The target is a SUKH-4 immunity protein from Actinomycetes, or possibly one domain of it: MAGPSPEQIEHYVRLFERLSQLPPDPGATENLCWTVVRGPGMTVQEAVRRLNGDPAALTTRRPAEDSDDFDLDEGVFLEQRGDAVVIVGYLTDMSEVEVLQRLSRGATLHTVFWMINNYSGLLHLVDGELITEVDPLDPTNPQGADPDALNDHLDALRALHAQPLPGPDWETAMATLESLTGERLDIDWFTRPQAYAETGR

The starting design is an 82-residue minibinder: MRKSIFLFRAIYRGRKAAMIVQFYDDDDSDVFVQYRDDDGKMVTEEIDVDISEDDIDENSKPRTIYSDDGDELEVEFVRRIR

Computed backbone of the complex, before any changes:
């Protein structure tokens, strides 16, 4: 079974509970964009450059403590993990396909995002091409150059979609991204200093 | 159909907030405000305000708008999300 497993889903259910109990609550359960881009030579500096930021102007900020003033800077948090870069933003334009295409050149990219208005997506790109796009809240109609590419990972989201009562949609979507990428976000990631970059259009 | 999404920094009921405006193809809009309550919890409310996509400009200065319930909001454009 490709995933996500019940354990992976439970991890993000507990993550959401812990995030909402932080002082201050960072609002990550309300809006989040989580992207993993992986490829030979992919670095935090290269990802920042592709996001039209300045790799020489990186700073350090804690994602959980980022915005007690609703600091709505155009920026993202980044971490190097081997040949992958993990990127997290709260209210960014990284949901735009053109931005993701630029970021994914020469690389494999997966992203999940949502906002308080339920604008959401789960996207997979390879070398600038949109392979699959699917709405985590309506996961039975994927689109793209290969709409079936993610099917082994959509069972849990599809099960939630089929049930009559609300369920942990965003937690399951994060677990789905973990199953696709092998990368995990935990509470320590949000509470520790991370590289931060302002981005451009 | 969803057309565009804009982000504003706001002061709402005396609190720092984010305001998210979604416009549709038929010129209708949905507006959400997000802020921290007195316990530090993140709160989201949908509100009705009179705001037009044509009036949104990245060089716009902060301005005052009013919700249909009479709440005053001071808002400042931050970025377009979609």
């Amino acid at each position: 079974m490709a995933g996500p497993s019940p354990e992976q889903i439970e991890h993000y259910v507990r993550l959401f509970e812990r995030l909402s109990q932080l002082p201050p609550d960072p609002g990550a359960t309300e809006n989040l964009c989580w992207t993993v881009v992986r490829g030979p030579g992919m670095t935090v500096q290269e990802a920042v450059r592709r996001l039209n930021g300045d790799p020489a102007a990186l700073t350090t900020r804690r994602p959980a403590e980022d915005s007690d003033d609703f600091d709505l800077d155009e920026g993202v948090f980044l971490e190097q993990r081997g040949d992958a870069v993990v990127i997290v933003g709260y209210l960014t334009d990284m949901s735009e396909v053109e931005v993701l295409q630029r970021l994914s050149r020469g690389a494999t990219l997966h992203t999940v995002f949502w906002m308080i208005n339920n604008y959401s997506g789960l996207l997979h790109l390879v070398d600038g091409e949109l392979i699959t796009e699917v709405d985590p809240l309506d996961p039975t109609n994927p689109q793209g150059a290969d709409p079936d590419a993610l099917n082994d990972h959509l069972d849990a989201l599809r099960a939630l979609h089929a049930q009559p009562l609300p369920g942990p949609d965003w937690e399951t979507a994060m677990a789905t991204l973990e199953s696709l990428t092998g990368e995990r976000l935990d509470i320590d990631w949000f509470t520790r200093p991370q590289a931060y970059a302002e981005t451009g259009r | 159909m969803r057309k565009s999404i804009f982000l504003f920094r706001a002061i709402y009921r005396g609190r720092k907030a984010a305001m998210i405006v979604q416009f549709y193809d038929d010129d209708d809009s949905d507006v959400f405000v997000q802020y921290r309550d007195d316990d530090g919890k993140m709160v989201t409310e949908e509100i009705d305000v009179d705001i037009s996509e044509d009036d949104i400009d990245e060089n716009s200065k902060p301005r005052t708008i009013y919700s249909d319930d009479g709440d005053e909001l001071e808002v400042e454009f931050v970025r377009r999300i979609r």

The binder's strands lie against a site made mostly of loops, with greasy side chains (target F70, L72, L91, M115, I116 and Y119) among polar ones (target D25, N31, D69 and N117). All structures here are computed, and each change in binding is a model's prediction rather than a measurement.

## Positions 18 and 79

What happens with A18->M and R79->I, where alanine touches target F70 and L72, and arginine hydrogen-bonds to the target backbone? The pair is predicted to be harmless but brings no gain, so the start remains the working design. M18 reaches target L91 and I116, perhaps offsetting the bonds that I79 cannot make.

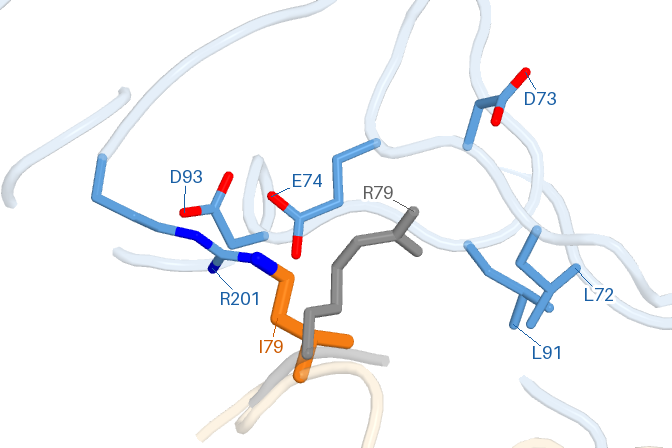
R79->I near target L72, D73 and L91, with the old side chain gray, the new one orange and target residues blue. In every panel, a dashed line is a polar contact in that particular model; some don't hold up in repeat predictions, and the text doesn't count them.

## Positions 9, 34 and 79

How do R9->P, Q34->M and R79->A fare? R9 grazes target F70, Q34 hydrogen-bonds to target N31, and R79 bonds to the target backbone. Expected affinity falls sharply, and the binder has no reliable placement. Proline may disrupt its strand, while the other substitutions remove hydrogen-bonding groups.

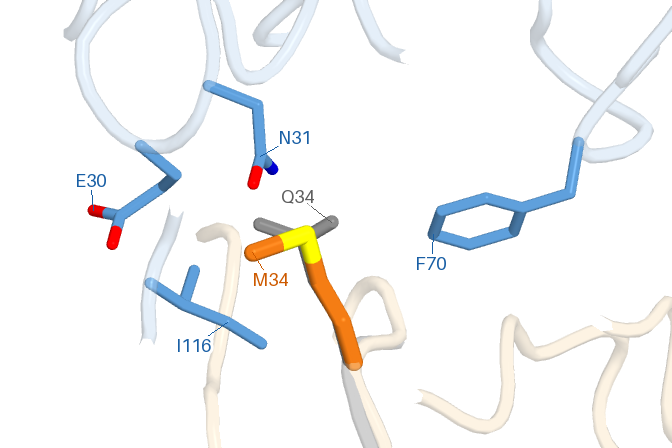
Q34->M, overlaid on the earlier pose, with target N31 and F70.

## Positions 6 and 18

What about F6->Y, which has no lasting target contact, with A18->I, beside target F70 and L72? This variant is predicted to be helpful and becomes the working design. I18 adds target L91, and binder R36 gains a salt bridge to target D69. Fuller hydrophobic packing is a plausible cause, though Y6 may contribute.

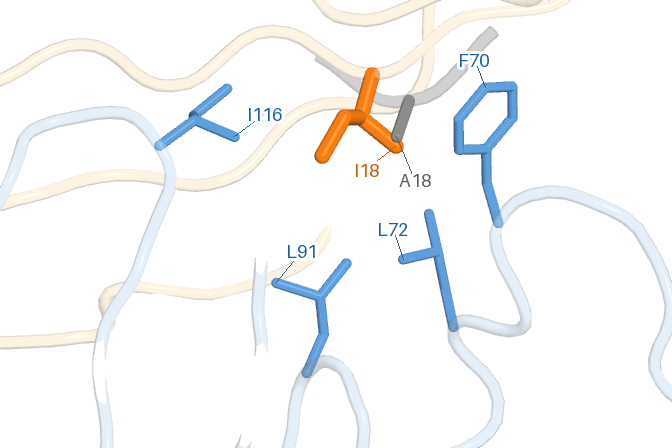
A18->I with target F70, L72 and L91.

## Positions 5 and 36

What follows from I5->V and R36->A? I5 rests on target Y119, while R36 bonds to the backbone of target D25 and pairs with D69. The substitutions are expected to reduce affinity. V5 still meets Y119, but A36 makes neither polar link, the likelier cost.

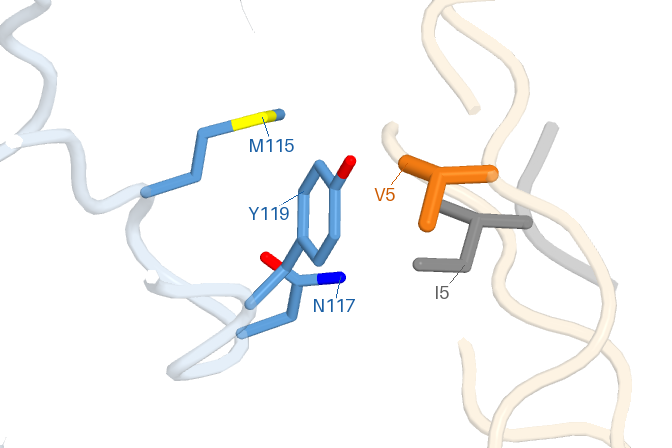
I5->V with target M115 and Y119.

## Positions 18 and 36

How does I18->Y, against target F70, L72 and L91, combine with R36->L, at target D25 and D69? The prediction is very harmful. The binder shifts, and neither new residue holds a contact. Losing arginine's anchor while adding a bulky ring may unseat it.

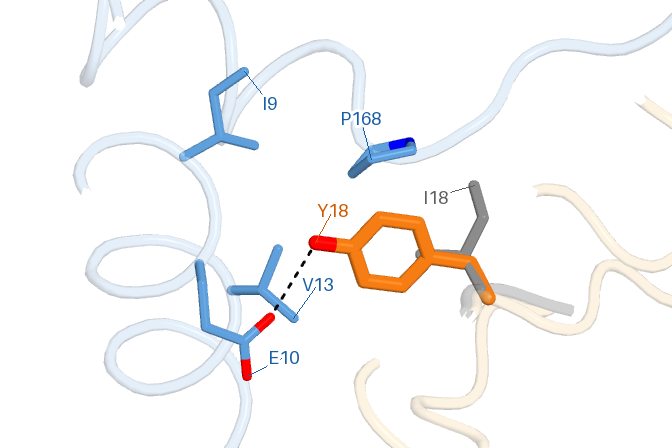
I18->Y, with the old binder overlaid on the new pose, near target I9, E10, V13 and P168.

## Positions 33 and 34

What do V33->I and Q34->V do, given that V33 brushes target I116 and Q34 touches target N31, F70 and I116? They are expected to reduce affinity greatly. I33 has no steady partner, and V34 keeps only I116, probably being too short for F70 and unable to bond to N31.

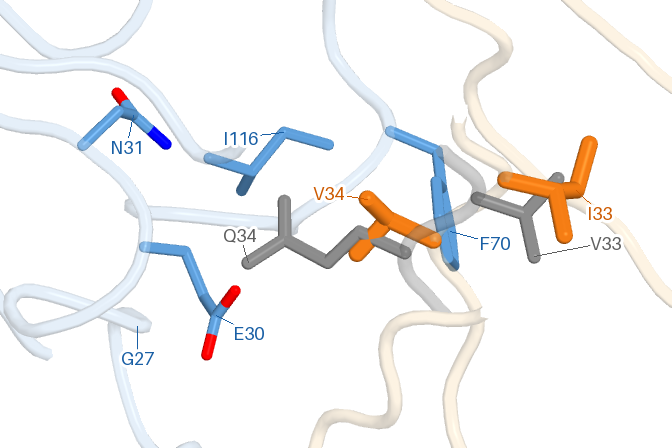
Q34->V and V33->I with target N31, F70 and I116.

## Positions 17 and 36

And if R36->L, at target D25 and D69, comes with A17->W, which barely reaches target F70? This is predicted to be harmful. W17 finds no partner, and L36 trades its polar links for contact with target P24. Every replacement of R36 has accompanied a loss, suggesting that arginine matters.

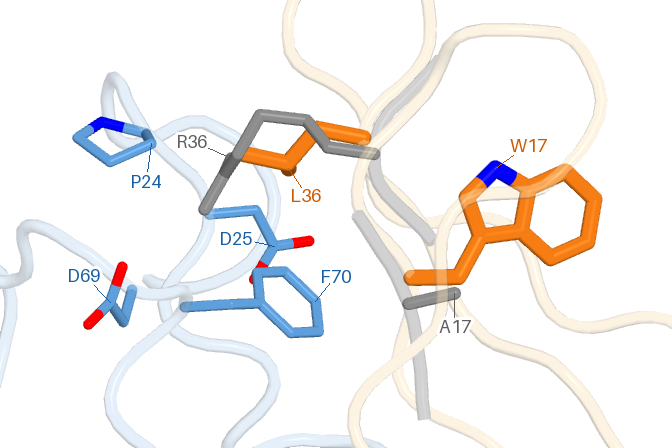
R36->L and A17->W with target P24, D25, D69 and F70.

## Positions 20 and 42

What comes of I20->R and M42->I? I20 lies on target I116 and N117, and M42 covers target D25 to G27 and F70. Predicted affinity drops steeply, with no dependable pose. Burying a charge against I116 is a likely problem, though the branched I42 may also fit poorly.

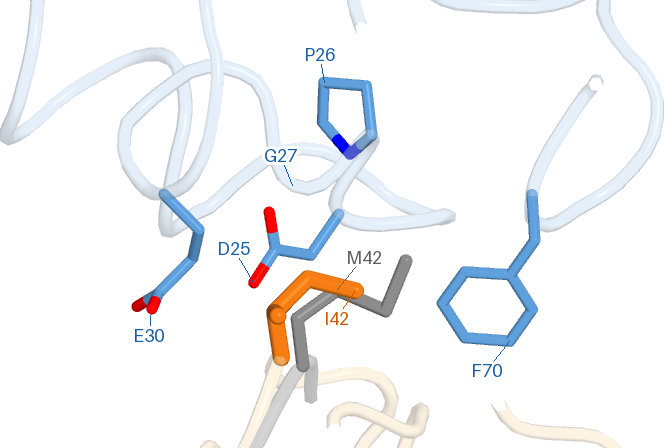
M42->I, overlaid on the earlier pose, with target D25, P26, G27 and F70.

## Positions 22 and 80

How does the binder take Q22->D, which hydrogen-bonds to target N117, and R80->K, which just grazes target R201? The pair is expected to enhance affinity and is carried forward. D22 keeps the bond, K80 brushes target E96, and binder R2 gains a bond to the N117 backbone. The shorter aspartate may seat this region better, even though binder R36 loses its salt bridge.

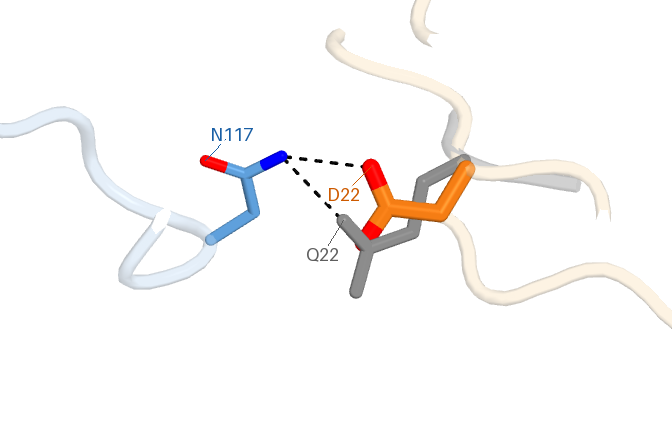
Q22->D with target N117.

## Positions 33, 44 and 82

What about V33->I, T44->V and R82->K together? V33 and T44 meet target I116, T44 also bonds to target E30, and R82 rests on target Y119. The combination is predicted to be helpful, and all three join the working design. The packing partners persist, the E30 bond goes, and binder R36 regains target D69. Valine may suit the greasy I116 better than threonine does, but its share is not isolated.

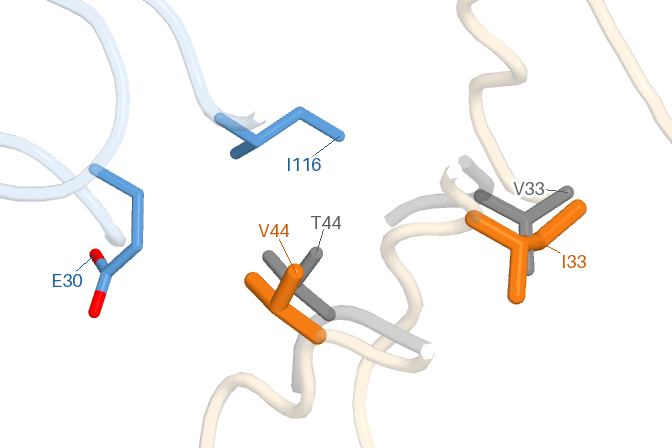
T44->V and V33->I with target E30 and I116.

## Positions 22 and 32

What happens with D22->K, at the bond to target N117, and F32->L, on target I116 and N117? A large loss of affinity is expected. L32 keeps both partners, but K22 loses N117 and binder R2 lets go too. Unlike glutamine and aspartate, lysine cannot accept a side-chain hydrogen bond, which may explain the loss.

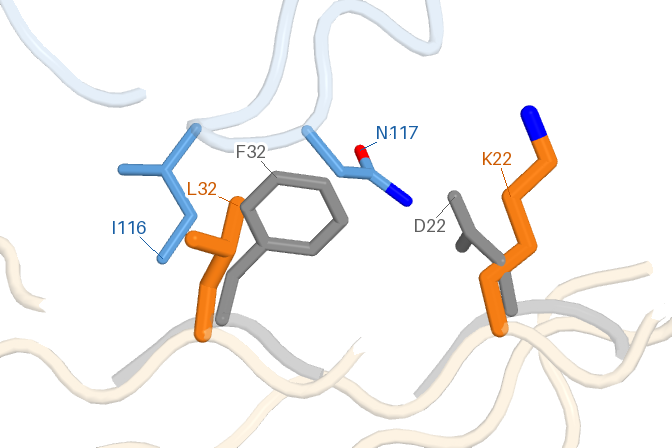
F32->L and D22->K with target I116 and N117.

## Positions 17 and 18

How do A17->S and I18->E fare, where alanine skims target F70 and isoleucine packs against it? They are predicted to be harmless, leaving the working design unchanged. S17 has no steady contact, E18 moves to target L72 and L91, and binder R9 pairs with target D71, possibly compensating for lost F70 packing.

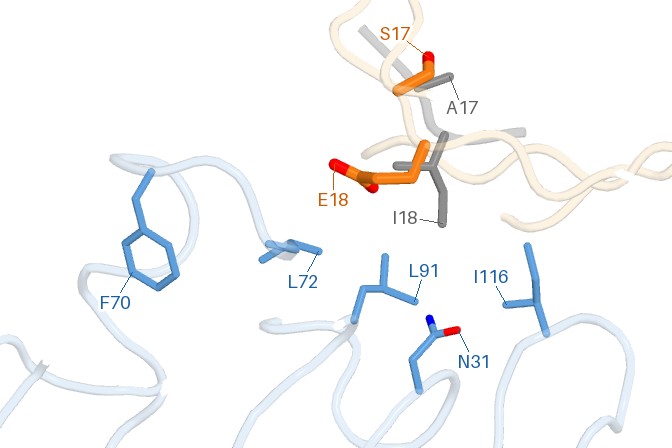
I18->E and A17->S with target F70, L72 and L91.

## Positions 17 and 20

What if A17->W, at the fringe of target F70, accompanies I20->Q, on target I116 and N117? The variant is predicted to be very harmful. W17 again finds no partner, and Q20 bonds to N117 but leaves I116. As with arginine, a polar side chain seems a poor substitute here, though tryptophan may add to the damage.

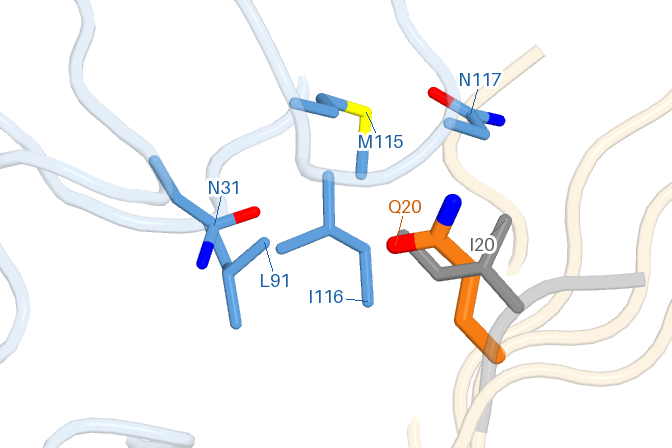
I20->Q with target I116 and N117.

## Positions 42 and 81

What results from M42->S and I81->N, where methionine covers target G27 and F70, and isoleucine target M115 and Y119? Affinity is expected to fall. Position 42 gains hydrogen bonds to target D25 and E30, while N81 hardly reaches the target. The new bonds apparently cannot repay the lost hydrophobic packing.

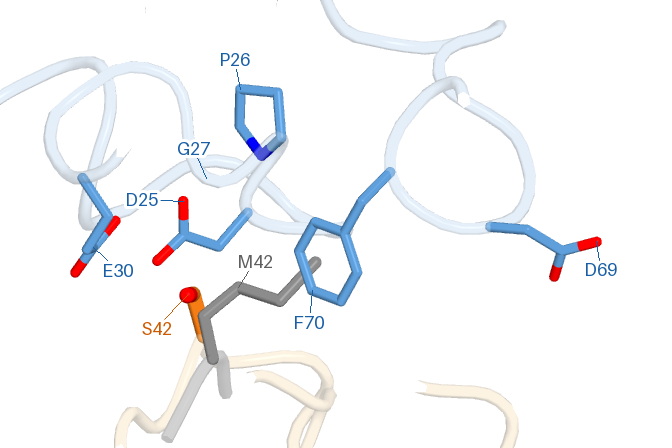
M42->S with target D25, G27, E30 and F70.

## Positions 16 and 44

How about K16->R, barely in reach of target D68 and F70, with V44->L, on target I116? The prediction is harmful. Yet R16 gains a salt bridge to D68 and packs against F70, and L44 retains I116, so the contacts do not explain the result.

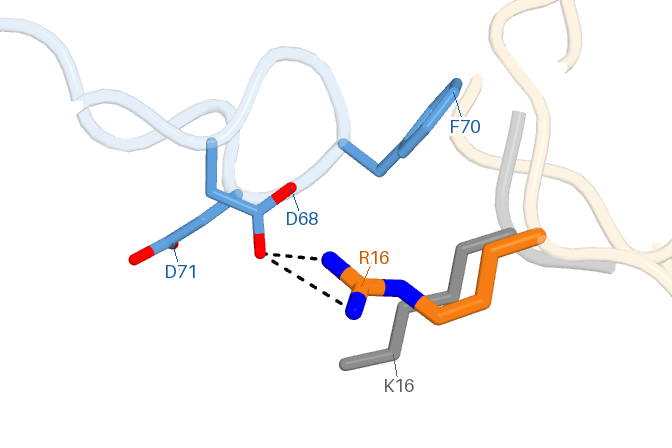
K16->R with target D68 and F70.

## Positions 9 and 18

What happens when R9->K, with no stable target contact, joins I18->Y, on target F70? Expected affinity is about the same, and neither is kept. K9 pairs with target D73 and E74, and Y18 packs and hydrogen-bonds along target F70, L72 and D73. Binder Q34 and M42 lose F70, perhaps cancelling the gains. Tyrosine can evidently fit here, in a variant that retains R36.

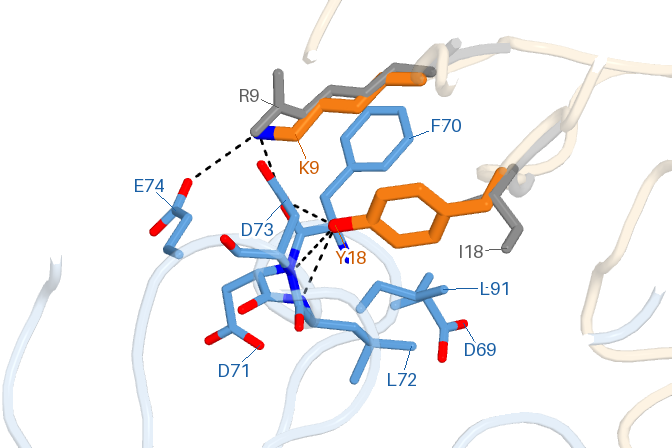
I18->Y and R9->K with target F70, L72, D73 and E74.

## Positions 2 and 61

What do R2->Y and K61->P bring, when R2 touches target N117 and Y119, and K61 has no steady partner? Both together are predicted to be harmless, without displacing the working design. P61 stays out of contact, and Y2 preserves the N117 backbone bond and Y119 packing, so a positive charge seems unnecessary there.

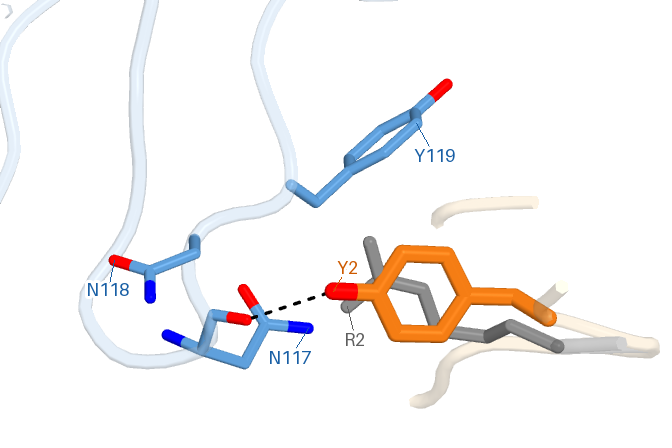
R2->Y with target N117 and Y119.

## Positions 34 and 82

What follows from Q34->I and K82->F? Q34 bonds to target N31 and packs against E30, F70 and I116, while K82 rests on target Y119. The pair is expected to reduce affinity. F82 keeps Y119, but I34 holds only I116, again suggesting that glutamine's reach and amide both count.

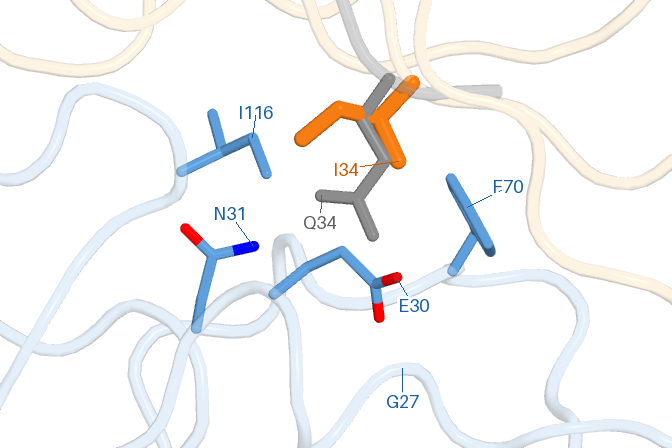
Q34->I with target E30, N31, F70 and I116.

## What the target wants

The best design overall carries F6->Y, A18->I, Q22->D, V33->I, T44->V, R80->K and R82->K. It has a confidently modelled interface and is predicted to bind much better than the start: MRKSIYLFRAIYRGRKAIMIVDFYDDDDSDVFIQYRDDDGKMVVEEIDVDISEDDIDENSKPRTIYSDDGDELEVEFVRKIK

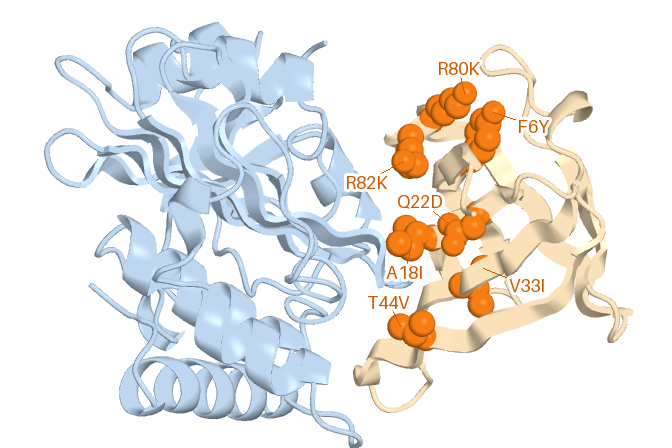
The whole final complex, with the target pale blue, the binder pale orange and side chains that differ from the start as orange spheres.

Since substitutions always came in groups, each preference is an inference. The predictions favor hydrophobic binder residues over the greasy patches: I20, F32 and V44 on target I116, M42 on target F70, and I5 and I81 around target Y119. Isoleucine serves well at binder position 18, though that position accepts varied side chains.

They also favor specific polar partners: binder Q34 for target N31, R36 for the target D25 backbone and D69, and a hydrogen-bond acceptor such as D22 for target N117. Binder R2 and R79 bond to the target backbone but appear replaceable.

The changes to avoid are polar residues at binder positions 20, 42 and 81, lysine at 22, and nonpolar replacements for Q34 or R36. Extra salt bridges or hydrogen bonds at the edge do not reliably raise predicted affinity, especially when existing packing is given up.